Mutating an antibody Fv against a Leptospira TRL-like family protein

The target is a TRL-like family protein from Leptospira: METGLTATKEGFSCSISYLGLVAYGDASIEMAQRQGNIKEITSIELETYNFFGIYAKLCTVTRGN

The starting Fv, with heavy and light chains each numbered sequentially: VH: QVQLVQSGAEVKKPGASVKVSCKAFGYTLTDYIIHWVRQAPGQGLEWVGWIITLIGGTNYAQKFQGRVTMTRDTSISTAYMELSRLRSDDTAVYYCARDNVTLAALDIWGQGTMVTVSS VL: DIQMTQSPSSVSASVGDRVTIACRASESISRFLNWYQQRPGKAPQLLIYAAKYLHSGVPSRFSGSGSGTDFTLTINSLQPEDFATYYCQQNGTTPVTFGGGTKLEIK

Structure prediction before any mutation:
């Protein structure tokens, strides 16, 4: 999602799923927004990674002002 | 407040085993992954492995496979690393470190445990 | 396995100088590059995570940049407490791997 506004801040948060049974971390938009100290979100990106079938990582990048 | 406290220094002979403990204070051990990292005198950092503290699942660097065992006792908030068939090049400081998965980084490190292997 | 190549291996610098340390991954690690500071006789401490975010309590004179395979740590206006060894670390895949370290010494 993008609003067309130029972002000055960026936030980041990740989670993992181990063998589909255990999850660690907090990849919520709220967590990434808080980490980046973002008051108004202008874009949100999700990044996913699979590491040899052992676990999967999901990371959220928020951008805004 | 949040810290990892490791057991004291060890002196061992070649062929012996060592078990290092890492006790968590100020947070719930099973909420985070624990890594073990070692550093030989004057050398860089070398990853040994990690343990998924909730279920006990482990992943070891290939060079330690078959010689290292990582465990935990959640009732006393403690992780362990045991290294067997010690040799002189296992002399190092061994660190435990907490993986804060939200940050994708090792945010809390123990003080380190010196293990000296000498004949 | 992903090899992390760190350069230079050592740097001599004066208080007030600007220092840049490089770290290169043998294959893309996206943004999963961390920087640690280790003072003599102490455990490493997290400095920067995900290539560019300062960990809590880290002074703003530290900055990180890069993505993919090429990363840098920059220290502006060195302070006496910054003389330490710096390690990069990839946390994108197992085995987790560290750079060889950069020792920053007072000139």
């Amino acid at each position: 999602m993008e609003t067309g506004l130029t972002a000055t801040k960026e936030g980041f948060s990740c989670s993992i799923s181990y063998l589909g049974l255990v999850a660690y971390g907090d990849a919520s938009i709220e967590m990434a927004q808080r980490q980046g100290n973002i008051k108004e979100i202008t874009s949100i990106e999700l990044e996913t990674y699979n590491f040899f079938g052992i676990y999967a990582k999901l990371c959220t990048v928020t951008r805004g002002n | 407040q949040v810290q990892l406290v490791q057991s004291g220094a060890e002196v061992k002979k070649p062929g012996a085993s060592v078990k290092v403990s890492c006790k968590a204070f100020g947070y719930t051990l099973t909420d985070y992954i624990i890594h073990w990292v070692r550093q030989a005198p004057g050398q860089g950092l070398e990853w040994v492995g990690w343990i998924i503290t909730l279920i006990g699942g482990t992943n070891y660097a290939q060079k330690f496979q078959g010689r290292v065992t990582m465990t935990r006792d959640t009732s006393i908030s403690t992780a362990y690393m045991e290294l067997s068939r010690l040799r002189s090049d296992d002399t190092a400081v061994y660190y435990c470190a907490r993986d804060n998965v939200t940050l994708a980084a090792l945010d809390i490190w123990g003080q380190g445990t010196m293990v000296t292997v000498s004949s | 396995d992903i090899q992390m190549t760190q350069s230079p291996s050592s740097v001599s610098a004066s208080v007030g100088d600007r220092v840049t340390i490089a770290c290169r991954a043998s294959e893309s690690i996206s943004r999963f590059l961390n920087w640690y500071q280790q003072r003599p006789g102490k455990a490493p401490q997290l400095l920067i995570y995900a290539a560019k975010y300062l960990h809590s309590g880290v002074p703003s004179r530290f900055s990180g940049s890069g993505s993919g395979t090429d990363f840098t740590l920059t220290i502006n206006s060195l302070q006496p407490e910054d003389f330490a060894t710096y390690y990069c670390q990839q946390n994108g895949t197992t085995p987790v791997t560290f750079g060889g370290g950069t020792k920053l010494e007072i000139k």

Every structure and binding outcome here is a computed prediction, and none comes from an experiment.

1. We take the starting design as our reference and begin with light Y49L. This framework tyrosine lies against target Gln35 and hydrogen bonds to it. Predicted affinity after the mutation stands about level with that of the reference, which stays in place. Leucine gives up Gln35 and meets target Phe12 instead, so the new nonpolar contact may make up for what is lost.

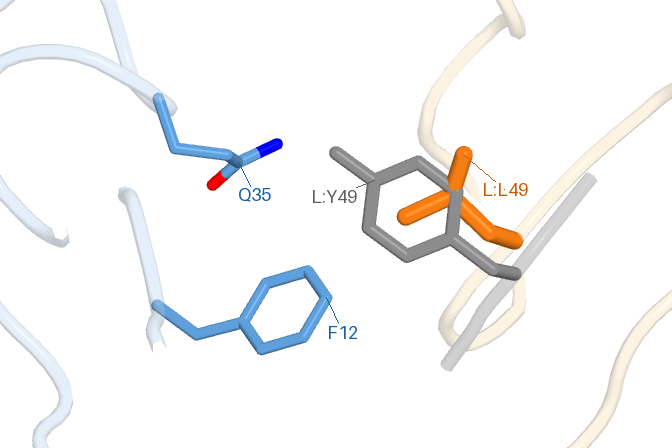
Light Y49L near target Phe12 and Gln35, with the old side chain in gray, the new one in orange and target residues in blue. Only one of the repeated predictions is pictured each time, with dashes for its possible hydrogen bonds; the text follows the consensus of the predictions, so the two can differ.

2. Light Y49V replaces the same tyrosine, the partner of target Gln35, with something smaller still. With valine there, the complex is expected to be about as stable as before, and the reference is unchanged. Valine also trades Gln35 for target Phe12, which suggests that the bond to Gln35 is dispensable.

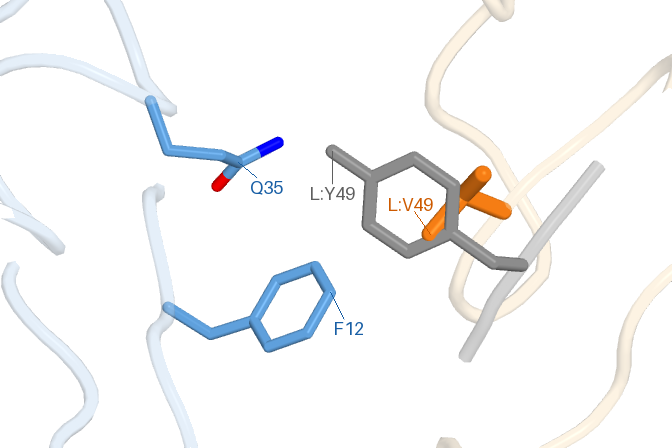
Light Y49V, shown with target Phe12 and Gln35.

3. Now we pair heavy V101Q with light F32K. Heavy Val101, in CDR-H3, sits against target Ser15, Ile16, Tyr24 and Gly25, while light Phe32, in CDR-L1, touches target Tyr49, Lys57 and Cys59. Benchmarked against the reference, this mutant ranks lower for predicted binding. It yields no reliable bound structure. Polar side chains may be costly at these packed sites, but we cannot say which mutation is responsible.

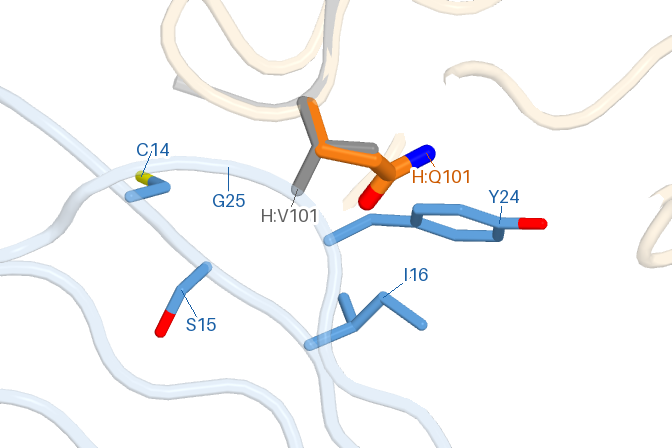
The site of heavy V101Q, with target Cys14, Ser15, Ile16, Tyr24 and Gly25.

4. Light T93L changes a CDR-L3 threonine that rests on target Phe51. The modelled interaction keeps roughly the strength of the reference, and the mutation is not carried forward. Leucine rests on the same ring, so its extra hydrocarbon apparently finds little more to do.

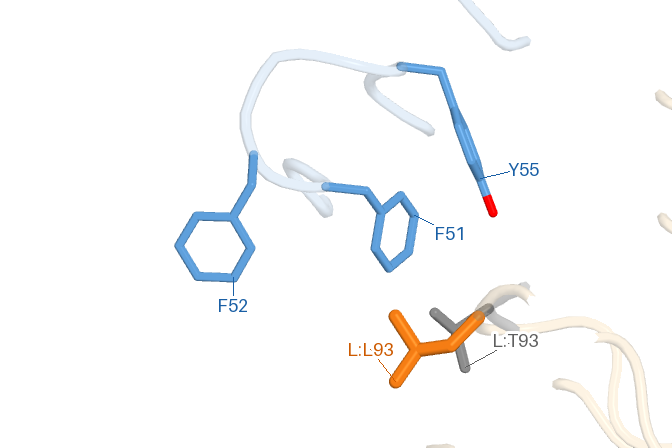
Light T93L beside target Phe51, Phe52 and Tyr55.

5. Heavy Y32V comes together with light R31V. Heavy Tyr32 only grazes target Tyr24. Light Arg31 forms salt bridges with target Glu10 and Glu47 and leans on Phe12, though it also lies near the target's positively charged Arg63. Computed affinity after these mutations falls below that of the reference. The bound arrangement is uncertain. Losing the salt bridges is a plausible cause, but the heavy chain mutation may contribute.

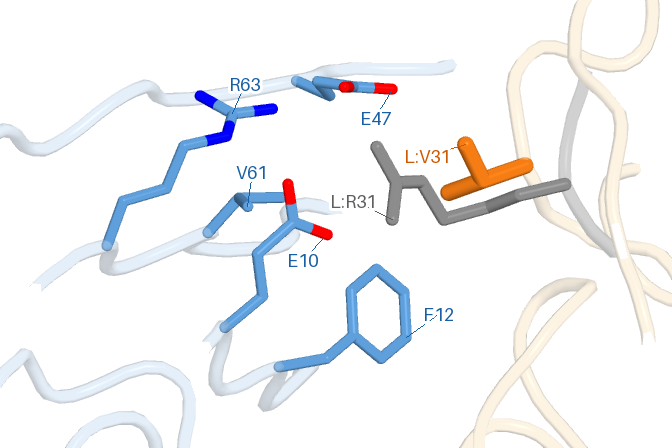
The site of light R31V among target Glu10, Phe12, Glu47, Val61 and Arg63.

6. Next come heavy G57P and light S30T. Heavy Gly57, in CDR-H2, hardly reaches target Tyr18, and light Ser30 touches and hydrogen bonds to target Tyr49. If the binder acquires both, the complex is predicted to be about as stable as before, so we keep the reference. Proline stays at the margin, and threonine touches target Tyr49 without the hydrogen bond. Some packing elsewhere goes too, with little apparent net cost.

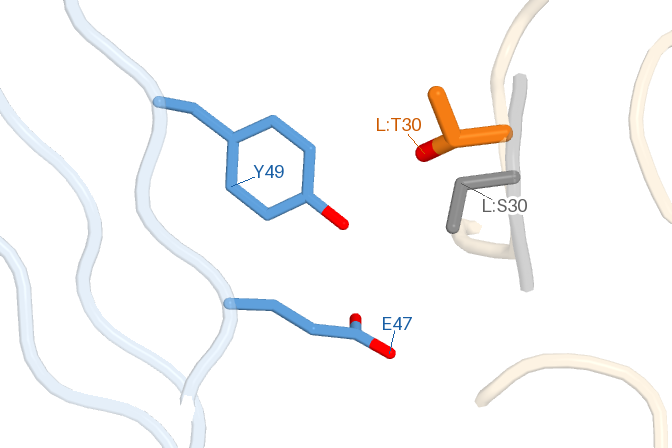
Light S30T next to target Glu47 and Tyr49.

7. Light R31G and F32W alter neighbours in CDR-L1: the arginine that pairs with target Glu10 and Glu47, and the phenylalanine that meets target Tyr49, Lys57 and Cys59. Compared with the reference, the mutant ranks lower for computed binding. No dependable model of the complex emerges. Glycine removes a charge and can loosen a loop, while tryptophan adds bulk, and this mutant alone cannot separate those effects.

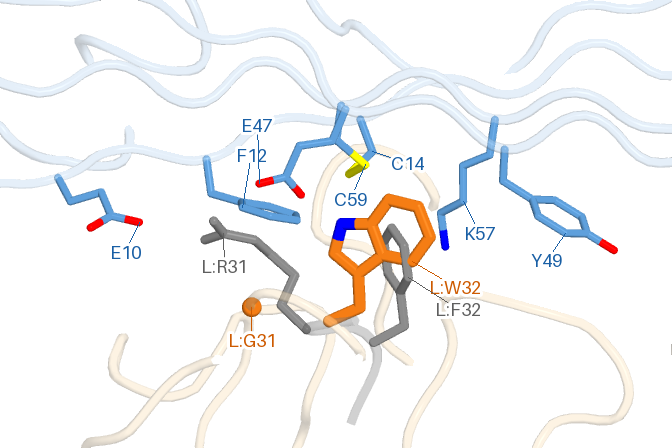
The sites of light R31G and F32W, with target residues including Glu10, Phe12, Glu47 and Tyr49.

8. Light F32Y is combined with light T94M. Phe32 lies against target Tyr49, Lys57 and Cys59, whereas Thr94, in CDR-L3, just brushes target Tyr55. The predicted interaction gains a great deal of strength, and this mutant becomes the reference. Light Tyr32 contacts target Phe12, Glu47 and Cys59, and its hydroxyl can now hydrogen bond to Glu47. Light Met94 reaches target Phe51 and Tyr55, with a backbone hydrogen bond to target Tyr49. A donor for a carboxylate and a flexible nonpolar chain among aromatic rings could each help, but here they arrive together.

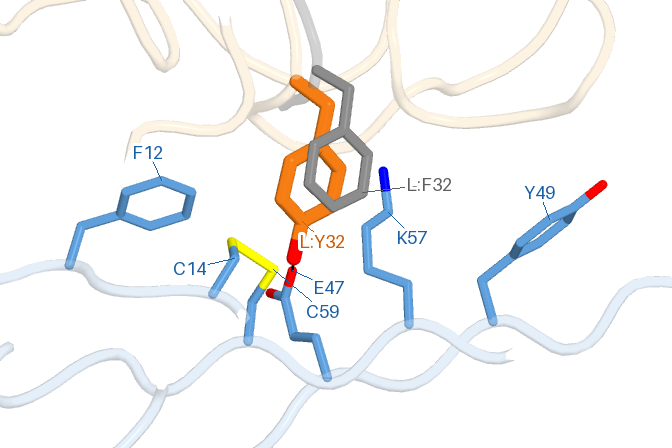
Light F32Y amid target Phe12, Cys14, Glu47, Tyr49, Lys57 and Cys59.

9. We move to CDR-H2 for heavy L54K. Leu54 touches target Val22, and its backbone hydrogen bonds to target Tyr24. Predicted affinity after the mutation stands above that of the reference, so we carry the lysine forward. It keeps those contacts, lies along target Tyr24 and adds a hydrogen bond to the backbone of target Ala23, although heavy Thr30 loses its bond to Tyr24. Lysine's long carbon chain probably does the leucine's job while its amino group reaches a polar partner.

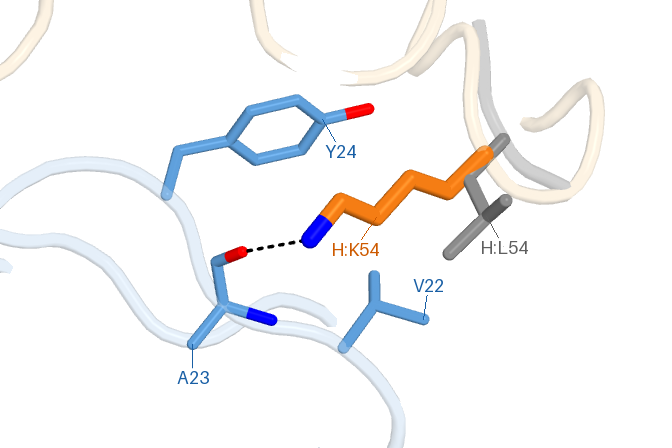
Heavy L54K alongside target Val22, Ala23 and Tyr24.

10. In the same loop, heavy I52M replaces an isoleucine seated against target Tyr18 and Tyr24. With methionine in its place, the complex is expected to be less stable than the reference. Methionine retains those tyrosines and even adds target Ile16, but heavy Thr53 loses a hydrogen bond to Tyr24. The stiffer, branched isoleucine may hold this loop in better register.

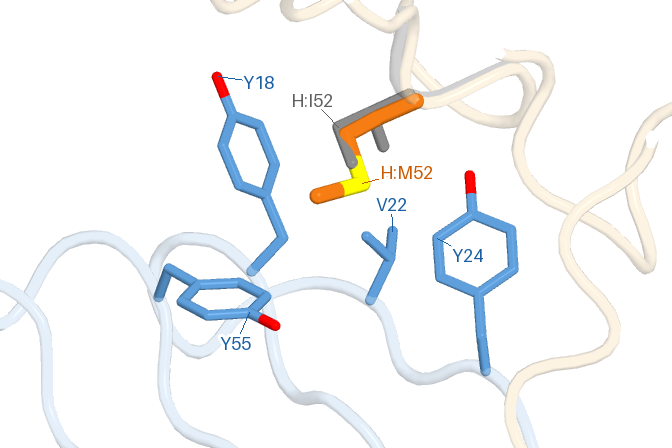
Heavy I52M with target Tyr18, Val22, Tyr24 and Tyr55.

11. Consider heavy D31S with light Y32I. Heavy Asp31 has only a glancing contact with target Tyr24, while light Tyr32 meets target Phe12 and Cys59 and bonds to Glu47. Set against the reference, the mutant ranks far lower for predicted binding. Heavy Ser31 remains peripheral. Light Ile32 touches target Phe12 and Tyr49 but loses Cys59 and Glu47, and heavy Lys54 loses its bond to target Ala23. The missing ring and hydroxyl seem the likelier cause, though neither mutation is tested alone.

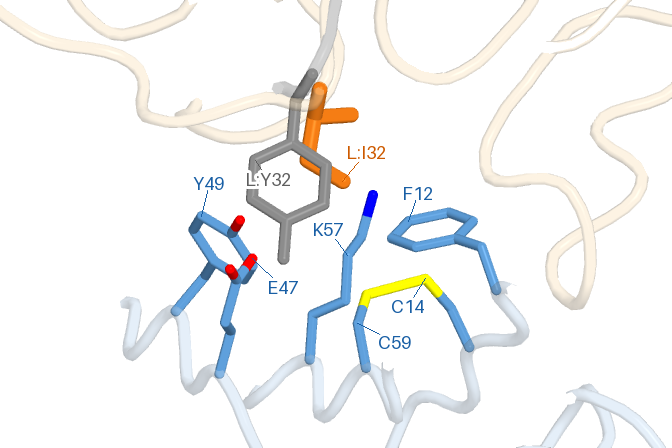
Light Y32I among target Phe12, Cys14, Glu47, Tyr49, Lys57 and Cys59.

12. Light S30Y enlarges a serine that, in the current reference, hydrogen bonds to target Glu47. The modelled interaction loses strength against the reference. The new ring lies on target Tyr49 and makes no bond to Glu47, and neighbouring light Arg31 loses touch with target Val61. Since threonine is tolerated in mutant 6, size may be the difficulty.

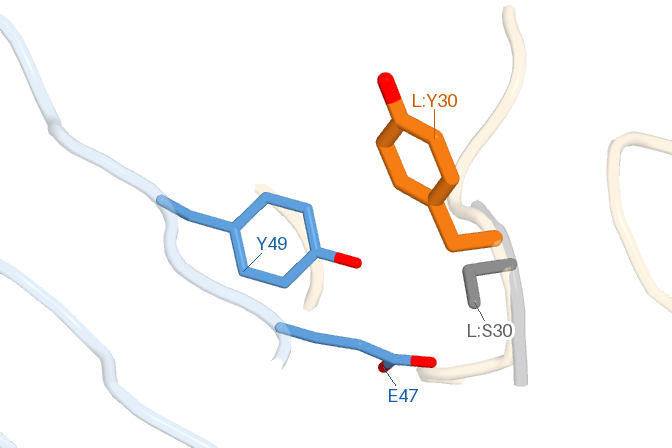
Light S30Y beside target Glu47 and Tyr49.

13. Light M94T restores the original threonine where methionine contacts target Phe51 and Tyr55. Computed affinity after this reversal stands below that of the reference. Threonine touches Tyr55 but no longer reaches Phe51. This isolates one part of mutant 8: Met94 contributes in its own right, probably by spanning the aromatic rings.

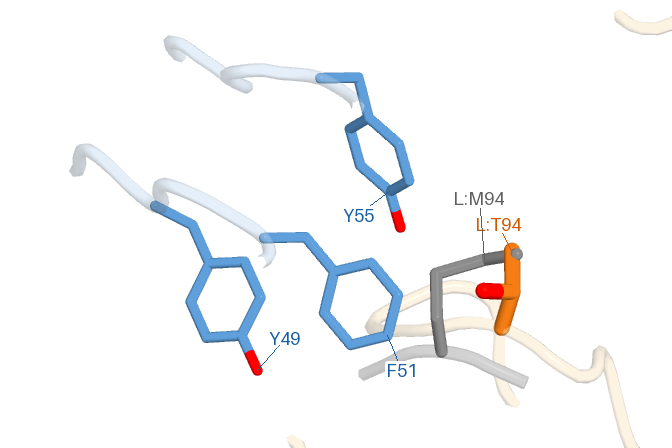
Light M94T near target Tyr49, Phe51 and Tyr55.

14. Heavy I55F and T58S both fall in CDR-H2. Ile55 nestles against target Tyr18 and Val22, and Thr58 scarcely meets Tyr18. Should the binder acquire the pair, the complex is predicted to be less stable. Ser58 stays marginal, while Phe55 keeps Tyr18 but exchanges Val22 for target Leu19 and Leu21. The ring may fit less well than isoleucine, though we cannot exclude an effect of the serine.

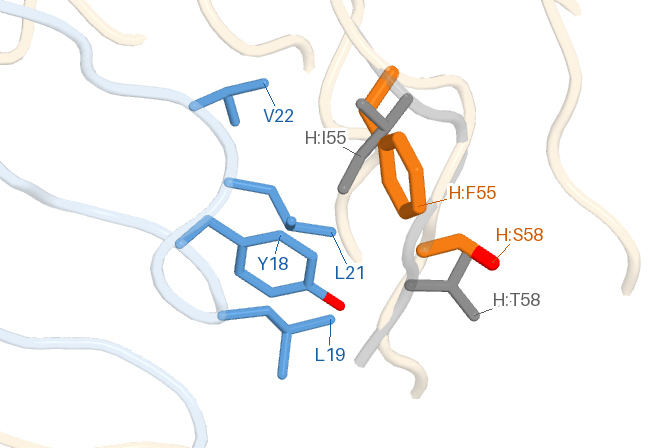
Heavy I55F and T58S with target Tyr18, Leu19, Leu21 and Val22.

15. Heavy V101F is paired with light R31A. The valine sits among target Ser15, Ile16, Tyr24 and Gly25, and the arginine bridges to target Glu10 and Glu47 while touching Phe12 and Val61. Benchmarked against the reference, this mutant ranks far lower for predicted binding. Its placement on the target is too uncertain to read contacts from. Crowding by phenylalanine, loss of charge pairing, or both could be responsible.

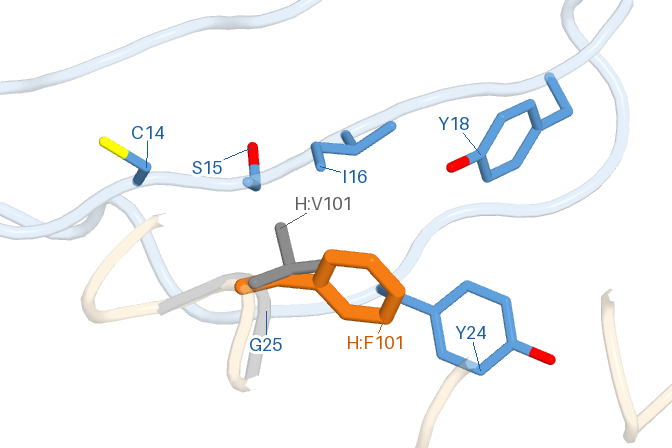
The site of heavy V101F, with target residues including Ser15, Ile16, Tyr24 and Gly25.

16. Light Y32W replaces the tyrosine that touches target Phe12 and Cys59 and bonds to Glu47. The computed interaction keeps about the strength of the reference, so tyrosine stays. Tryptophan preserves those contacts, including the hydrogen bond, and also reaches target Cys14. An aromatic ring bearing a donor seems to be what suits this site. That also hints that R31G is the trouble in mutant 7, although the background differs.

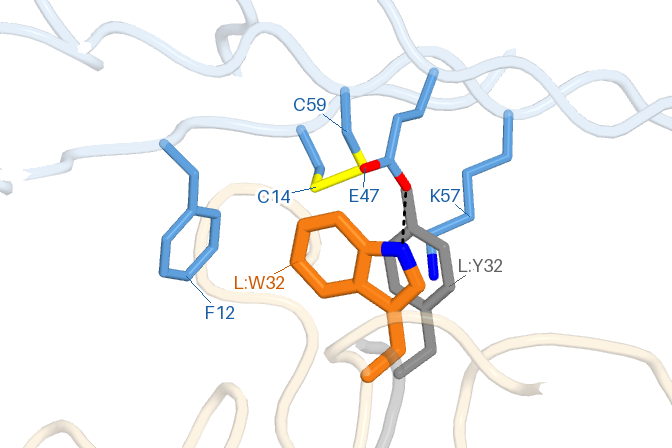
Light Y32W amid target Phe12, Cys14, Glu47, Lys57 and Cys59.

17. In CDR-L2, light Y53L replaces a tyrosine that lies on target Glu10 and Phe12 and hydrogen bonds to Glu10. Predicted affinity rises above that of the reference, and this mutant takes its place. Leucine settles against target Gly11 and Phe12. Meanwhile light Tyr32 gains packing against target Glu47, and light Arg31 no longer sits close to target Arg63. A compact nonpolar fit and less charge repulsion may outweigh the lost hydrogen bond.

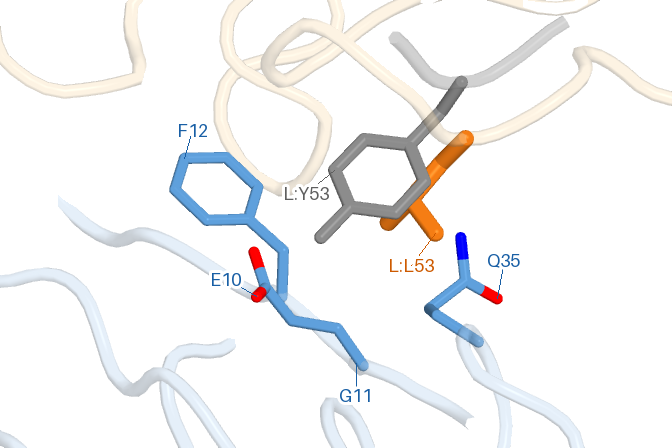
Light Y53L beside target Glu10, Gly11, Phe12 and Gln35.

18. Heavy G57L puts a side chain on the glycine that only skims target Tyr18. With this mutation, the complex is expected to be far less stable than the reference. Leucine reaches target Leu19, but nearby contacts rearrange. Despite some gains, heavy Ile33 leaves target Ile16, heavy Trp50 leaves target Tyr55, and heavy Thr53 loses a hydrogen bond to target Tyr24. Proline is tolerated here in mutant 6, so leucine's bulk is a likelier explanation than a strict need for glycine.

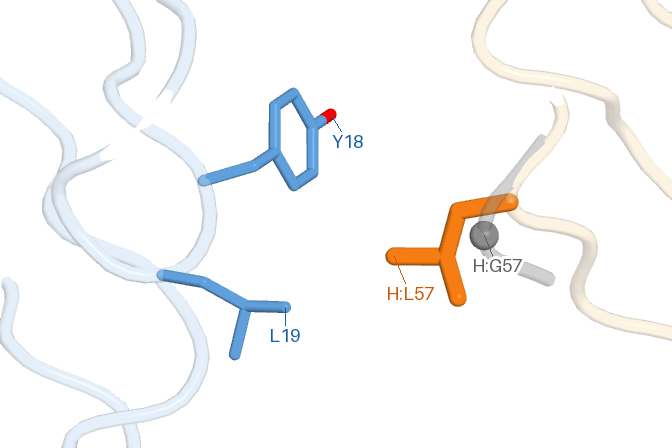
Heavy G57L near target Tyr18 and Leu19.

The best design overall is mutant 17, which carries heavy L54K with light F32Y, Y53L and T94M. It is predicted to bind far better than the starting Fv, and its interface is modelled with confidence.

Its sequence is: VH: QVQLVQSGAEVKKPGASVKVSCKAFGYTLTDYIIHWVRQAPGQGLEWVGWIITKIGGTNYAQKFQGRVTMTRDTSISTAYMELSRLRSDDTAVYYCARDNVTLAALDIWGQGTMVTVSS VL: DIQMTQSPSSVSASVGDRVTIACRASESISRYLNWYQQRPGKAPQLLIYAAKLLHSGVPSRFSGSGSGTDFTLTINSLQPEDFATYYCQQNGTMPVTFGGGTKLEIK

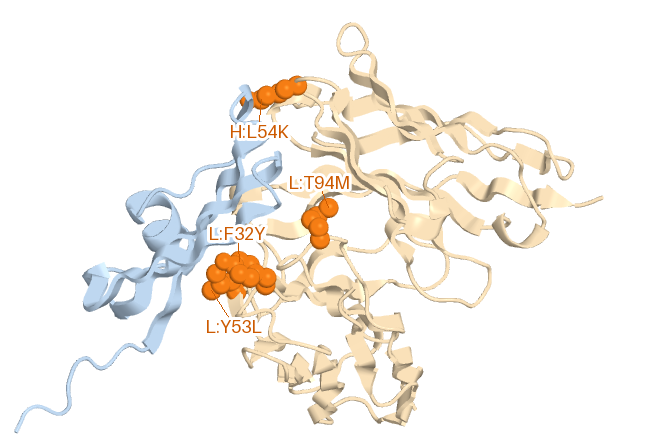
The whole final complex, with the target in pale blue, the binder in pale orange and the side chains that differ from the start as orange spheres.

So what does this target want from a binder? On the heavy chain, the predictions favor branched nonpolar side chains against the target surface formed by Ile16, Tyr18, Val22 and Tyr24. Heavy Ile33, Ile52, Ile55 and Val101 cover it, and lysine at heavy 54 adds a hydrogen bond to the target backbone while preserving the packing. Heavy Thr102 bonds to the backbone of target Cys14 and Asp26, although, like heavy Ile33, it is never varied.

On the light chain, the predictions favor an aromatic hydrogen bond donor at 32, tyrosine or tryptophan, facing target Glu47. They also favor leucine at 53 against target Gly11 and Phe12, and a long nonpolar side chain such as methionine at 94, near target Phe51 and Tyr55. Light Arg31 pairs with target Glu10, Glu45 and Glu47 in the final model and looks worth keeping. Every mutant that replaces it or heavy Val101 is predicted to bind less well, though each carries a second mutation. Light 49 and 93 accept the aliphatic replacements tried, without benefit.

The predictions argue against bulky side chains at light 30 and heavy 57, and against methionine at heavy 52. Less certainly, they disfavor phenylalanine at heavy 55 or 101 and the loss of the ring at light 32. Several of these mutations reach new target residues and still lower predicted affinity, so judge each new contact together with what it disturbs around it.